User: The target is a protein tyrosine phosphatase from a Methanomicrobia archaeon.

Target sequence: MVIWIDEKLAVTPMPSDAELEDLAGCFKAVAVLVETGELEYDLQAWARFGVKVKHLPIPDFGTPSLAELRELADWITTETVNGSAVLVHCYAGIGRSGMVAAAYLVAKGCAVNAAIEHVKGRVHYALEHPEQVELVRQLARI

Starting minibinder: NLEEKFMRLIEKLMYYIYKAKNKEEIEENFKRIEEIRKKLKELDEEARKKFAKMLEDLEEMLKEQLKNQ

Folding the sequences together gives this model.
Amino acid sequence: MVIWIDEKLAVTPMPSDAELEDLAGCFKAVAVLVETGELEYDLQAWARFGVKVKHLPIPDFGTPSLAELRELADWITTETVNGSAVLVHCYAGIGRSGMVAAAYLVAKGCAVNAAIEHVKGRVHYALEHPEQVELVRQLARI
Amino acid sequence: NLEEKFMRLIEKLMYYIYKAKNKEEIEENFKRIEEIRKKLKELDEEARKKFAKMLEDLEEMLKEQLKNQ
Repeated sequence: MVIWIDEKLAVTPMPSDAELEDLAGCFKAVAVLVETGELEYDLQAWARFGVKVKHLPIPDFGTPSLAELRELADWITTETVNGSAVLVHCYAGIGRSGMVAAAYLVAKGCAVNAAIEHVKGRVHYALEHPEQVELVRQLARI
Repeated sequence: NLEEKFMRLIEKLMYYIYKAKNKEEIEENFKRIEEIRKKLKELDEEARKKFAKMLEDLEEMLKEQLKNQ
């Protein structure tokens, strides 16, 4: 199940090994947000399908630093401007992925309240953790 | 805290809902909803209403999935 945030960014639950080839048909870059111990597929398999990987491990129900979130949002923006669709996944594609999706929209110039509401409208139960919401608001102020 | 525990249960349930490919897997998700519903009494009144509504909405999603099988 892939949920499109805009024309270039989608979020998804953690894929299985069997799903990677089909996903690589649509996405040439992936942001992986789970900690290494949460992985249920071979992370290195993306490279075999020509997909770039950015691995930013975030504790479940946690946040990265502001600098890490900014860096990831900028990386996603760069990959989408180059014409690639970008995939983001955590475990369920909701909490950590929703925070990153909102950060991406803010980095593109979306007003922060509009970014949050857009992601909540696309991803059921996204942005329910106040610390994640506050980090996205902090990003919008820099 | 207990609300974070229940949000983890909801996210895990959503993972299984998104991955279900057939009628049997969809029916397993109804069982997962009922197991979470049994635990709602652990929450205070306000949180209980919130999570009960989430489970009702997810149950409706499962009913729609079954119609498409």

Expert: Every structure here, and every verdict on whether binding rises, falls or holds, is computed rather than measured.

User: Would leaving out the binder substitutions M7R+Y18V+D57I mean missing a better candidate?

Expert: No, predicted binding falls sharply. On the binder's first helix, R7 loses methionine's contact with target E128, and the smaller V18 no longer reaches target M1. On the third helix, I57 rests against target Y125, but the binder shifts. No single substitution can be blamed, and the starting design remains our reference.

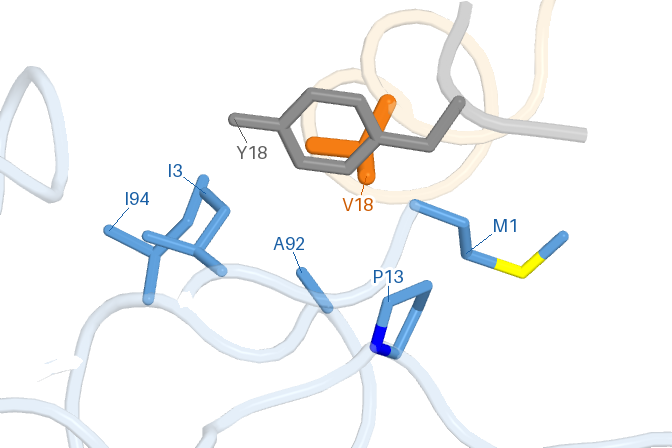
Y18V near target M1, P13 and I94, with the old side chain gray, the new one orange and target residues blue. In every panel, a dashed line is a polar contact in that particular model; the discussion ignores those that don't recur across predictions.

User: What happens to binding with M7W+D57E?

Expert: It is predicted to improve. Binder W7 keeps the contacts with target F61 and E128 and adds H129. Binder E57 hydrogen-bonds to target Y125, which D57 only grazes. The broad ring and longer acid may both help by reaching farther. This becomes the reference.

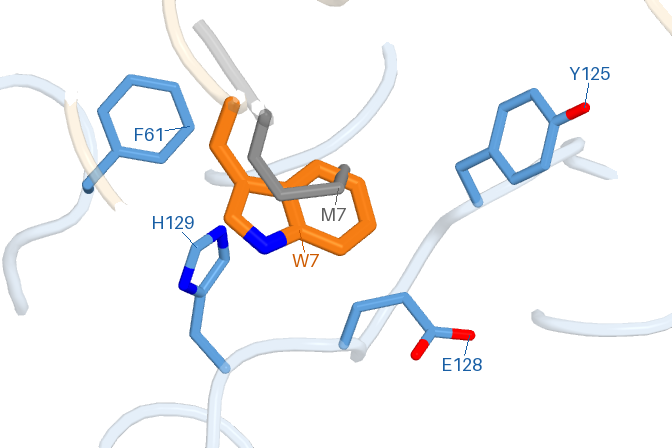
M7W with target F61, Y125, E128 and H129.

User: Does K12V+K19I+L58K cost us any binding?

Expert: Yes, the predicted loss is large, and no reliable bound arrangement emerges. In the reference, binder K12 only brushes target Y91, but binder K19 forms a salt bridge with target E19 and a hydrogen bond to the backbone of target M14. Isoleucine's side chain can do neither. L58K also puts a charge where leucine meets target Y125. Either could hurt.

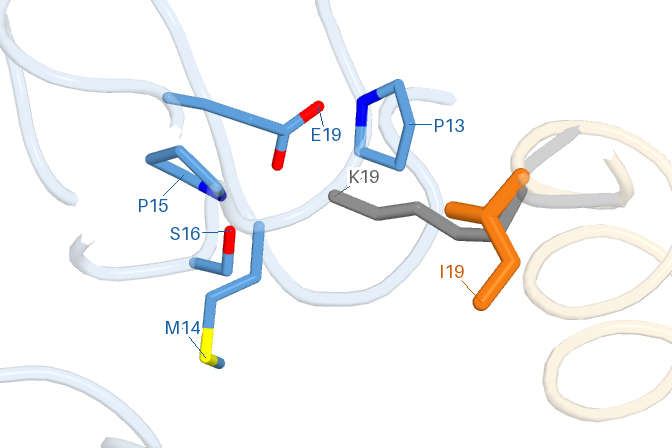
K19I laid onto the reference pose, near target P13, M14 and E19.

User: Is R8Y+E57M neutral for binding?

Expert: No, it is predicted to be very detrimental, leaving the binder's placement uncertain. Tyrosine cannot reproduce binder R8's salt bridge with target D60, and methionine is a poor replacement for binder E57's hydrogen bond to target Y125. Losing those polar partners is a plausible cause.

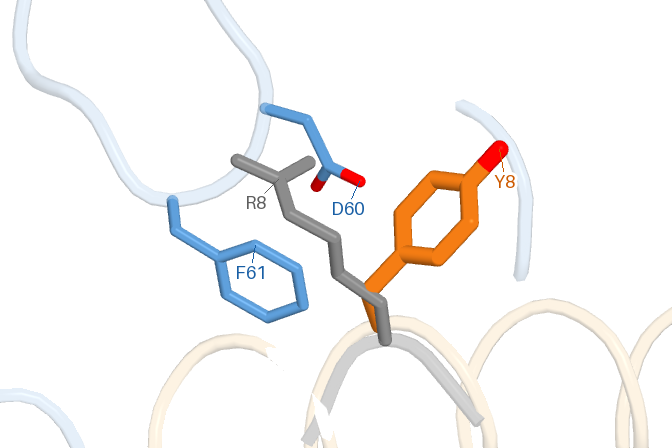
R8Y with target D60 and F61.

User: Does E4M+E11Y+Y15F make the association less stable?

Expert: No, the modelled association becomes more stable. Binder E11 pairs with target R96 but also sits near the like-charged target D60. Y11 trades that arrangement for contacts with target I94 and G95 and hydrogen bonds to target H129 and the Y125 backbone, while still touching F61. Binder M4 stays against target F61, and binder F15 keeps tyrosine's contacts with target P13, Y91 and A92. Position 11 changes most, although its contribution isn't isolated. All three substitutions enter the reference.

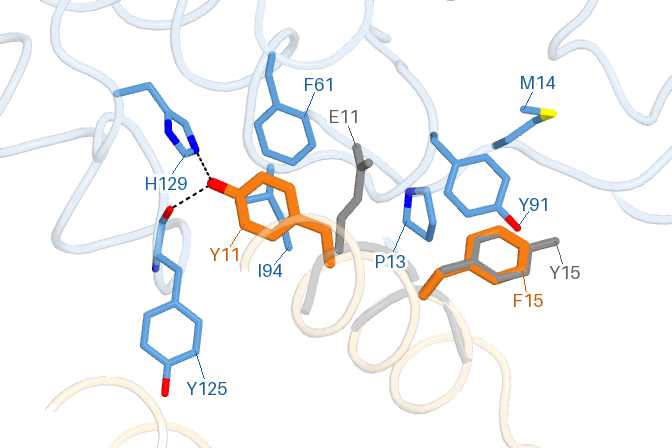
E11Y+Y15F among target P13, F61, Y91, I94, Y125 and H129.

User: Does K12A+E57A reduce binding?

Expert: Yes, predicted binding drops. Binder A12 gives up only a faint contact with target Y91, whereas A57 loses the hydrogen bond to target Y125. The backbone hydrogen bond from binder M54 to that tyrosine also disappears, suggesting a looser hold there.

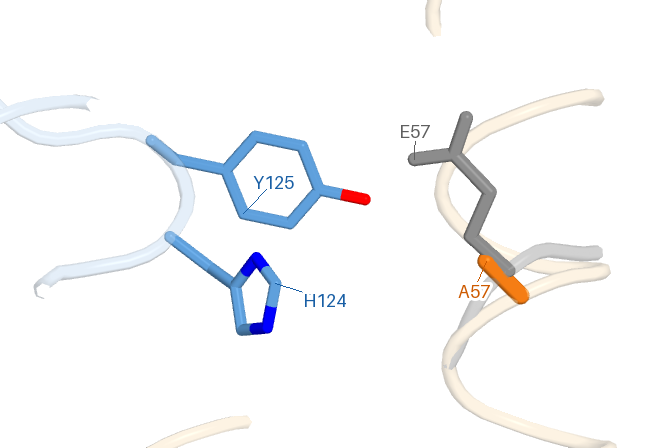
E57A beside target H124 and Y125.

User: If I skip I10W+K19A, do I miss a better binder?

Expert: No, binding is expected to decline. Despite its size, binder W10 finds no lasting target contact, where isoleucine grazes target Y125. Binder A19 loses lysine's polar links to target M14 and E19 and touches target I3 instead. The binder sits differently, perhaps because those links help position it.

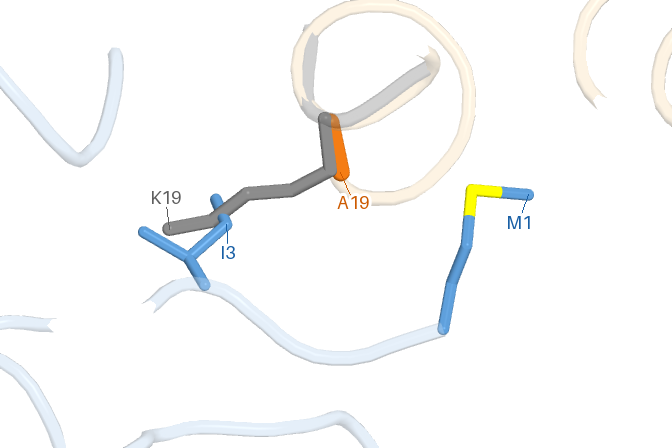
K19A near target M1 and I3, with the old binder laid onto the new pose.

User: What happens if we go with E42Q+A47L?

Expert: Predicted binding is roughly unchanged. These positions, on the binder's second and third helices, make no persistent target contact before or after, which probably explains the tolerance. Some contacts appear elsewhere without a clear benefit, so the reference stays.

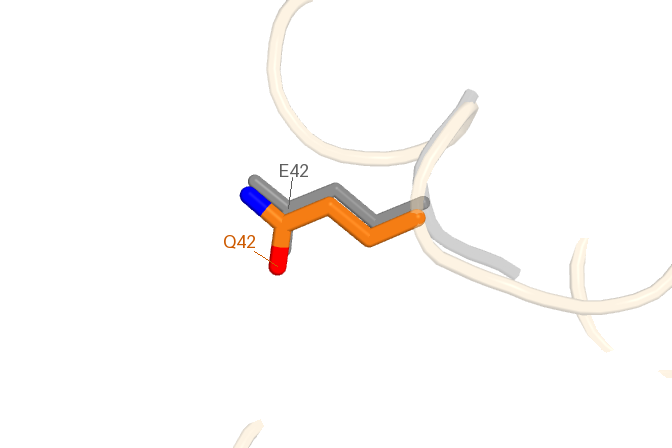
E42Q, with no target residue close enough to be drawn.

User: Is there a binding cost to M4V+R8V?

Expert: Yes, a large one is predicted. Binder V4 still meets target F61, but V8 only skims target D60 and F61, where arginine lies against the ring. Valine is short and a relatively poor helix former, so both reach and the first helix's stability may suffer.

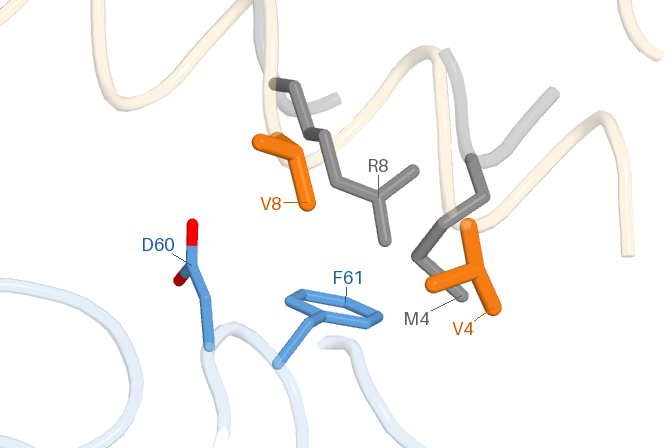
M4V+R8V beside target D60 and F61.

User: Is F15S+L58S a neutral change?

Expert: No, computed binding is far weaker. Binder S15 keeps target P13 and A92 but loses Y91, and binder S58 hardly reaches target Y125. Small polar side chains probably cover these aromatic surfaces poorly, and contacts gained elsewhere don't compensate.

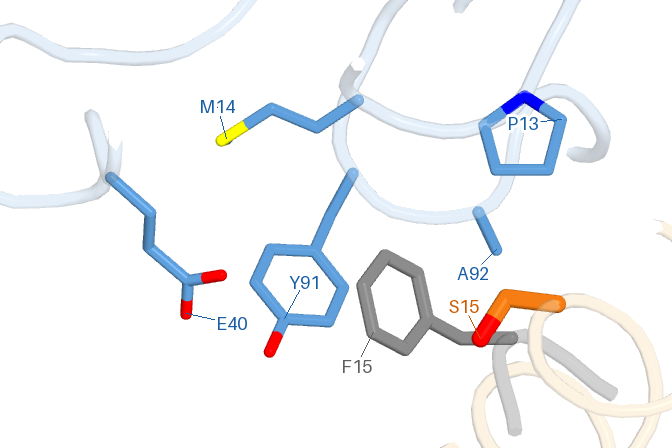
F15S with target P13, Y91 and A92.

User: Does I17V+L58I destabilize the association?

Expert: No, it is predicted to become more stable. Binder position 17 has no lasting target contact either way, and I58 lies against target Y125 as leucine does. Binder M61 gains contact with target H124. Subtle repacking is possible, but the contacts don't clearly explain the gain. This candidate becomes the reference.

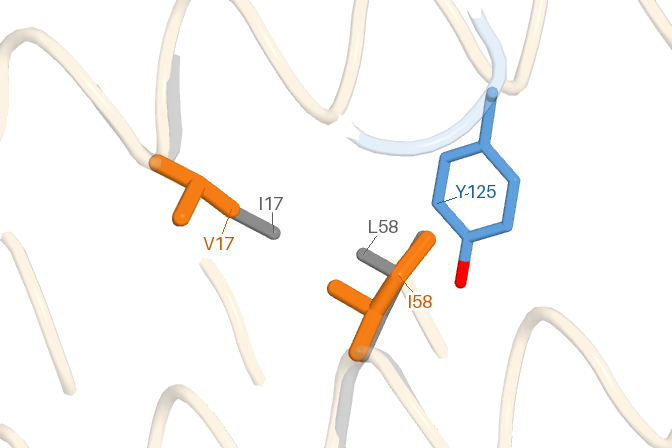
I17V+L58I with target Y125.

User: Does Y18K+M54L weaken binding?

Expert: Yes, greatly, in the prediction. Binder K18 keeps target P13 and I94 and hydrogen-bonds to the backbone of target A92, but loses the ring's contacts with target M1 and I3. Binder L54 still touches target Y125, without the backbone hydrogen bond. Binder W7 and Y11 also lose target H129, so the disturbance appears to spread.

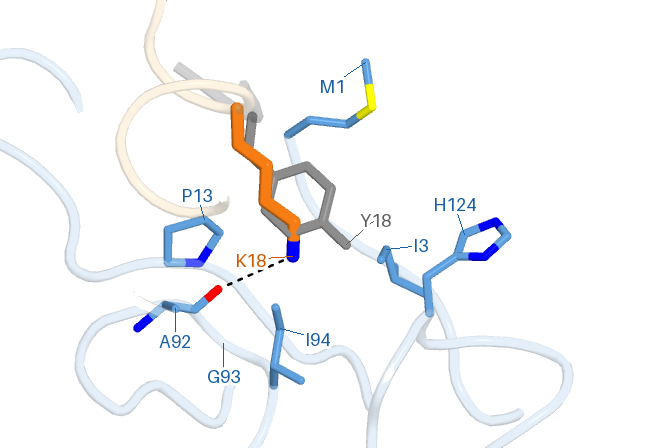
Y18K among target M1, I3, P13, A92 and I94.

User: Would dropping F15E+E57V+I58L from the panel mean overlooking a better binder?

Expert: No, predicted binding is far worse, with no dependable placement. F15E brings a charge to the patch formed by target P13, Y91 and A92, while E57V removes a hydrogen-bond partner for target Y125. Both are plausible causes, and I58L also reverses part of an earlier favorable pair.

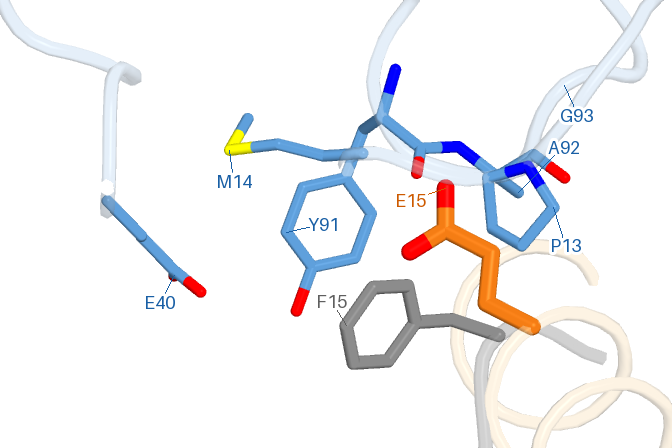
F15E laid onto the reference pose, near target P13, E40, Y91 and A92.

User: How does binding respond to Y11K+E57Q?

Expert: It is predicted to weaken. Binder K11 gains a salt bridge with target D60 but sits near the positive target R96 and loses tyrosine's hydrogen bonds. Binder Q57 still hydrogen-bonds to target Y125. Both glutamate and lysine at position 11 meet a like charge, which may be why neutral tyrosine suits the site.

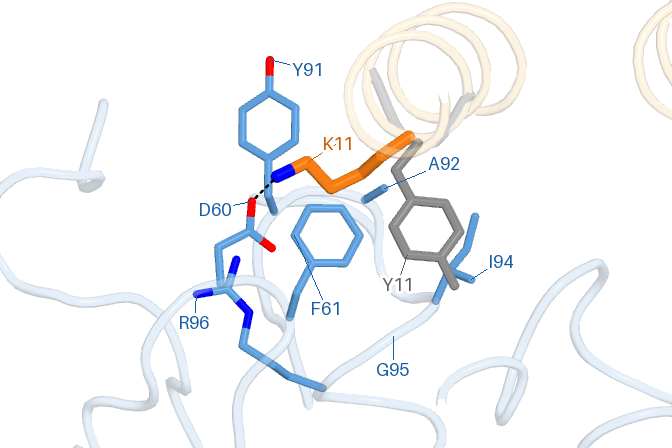
Y11K with target D60, F61, Y91 and R96.

User: Do we lose any binding with F15I+E57D?

Expert: Yes, the computed loss is large. Binder I15 touches the same target residues as phenylalanine, but binder Y18 loses target P13 and I94. The shorter binder D57 keeps its charge yet misses the hydrogen bond to target Y125. Shape and length may therefore matter even in conservative substitutions.

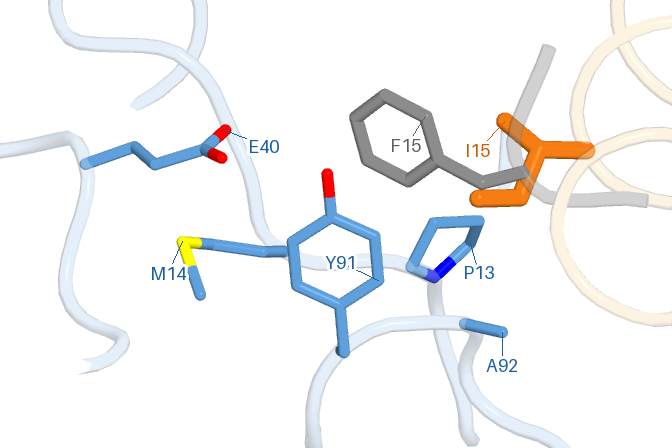
F15I beside target P13, Y91 and A92.

User: Is M4V+K19N+M61Q neutral as far as binding goes?

Expert: No, it is predicted to be strongly detrimental, and there is no trustworthy complex to inspect. Binder N19 lacks the charge to pair with target E19, and the other substitutions replace methionines that rest on target F61 and H124. Any of these could contribute.

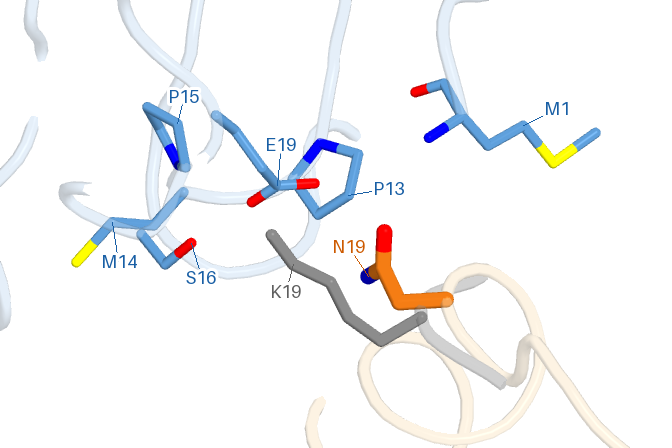
K19N laid onto the reference pose, near target P13, M14 and E19.

User: Which design comes out best overall?

Expert: The one carrying E4M+M7W+E11Y+Y15F+I17V+D57E+L58I. It is predicted to bind far better than the start, with a confidently modelled interface.

Its sequence: NLEMKFWRLIYKLMFYVYKAKNKEEIEENFKRIEEIRKKLKELDEEARKKFAKMLEEIEEMLKEQLKNQ

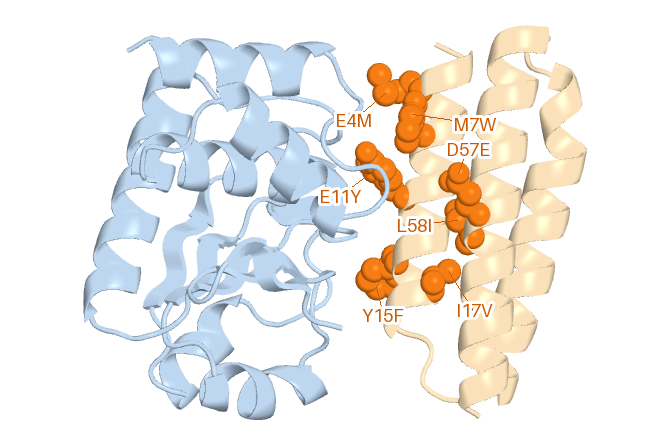
The final complex, with the target pale blue, the binder pale orange and side chains that differ from the start as orange spheres.

User: What does this target want from a binder?

Expert: The substitutions come in groups, so individual preferences are inferred. Along the binder's first helix, the predictions favor aromatic side chains: W7 against target F61, E128 and H129; Y11 hydrogen-bonding to target H129 and the Y125 backbone; F15 over target P13, Y91 and A92; and Y18 spanning target M1, I3, P13 and I94. Binder M4 and R8 lay long side chains against target F61, binder M14 covers target I94 and Y125, and binder K19 supplies a positive charge for target E19.

On the third helix, they favor surrounding target Y125 with the binder's hydrophobic M54 and I58 and a hydrogen-bond partner as long as E57, with binder M61 against target H124.

The predictions argue against charge at binder positions 11, 15 and 58, replacing the aromatic rings with smaller side chains, shortening R8 or E57, and giving up K19.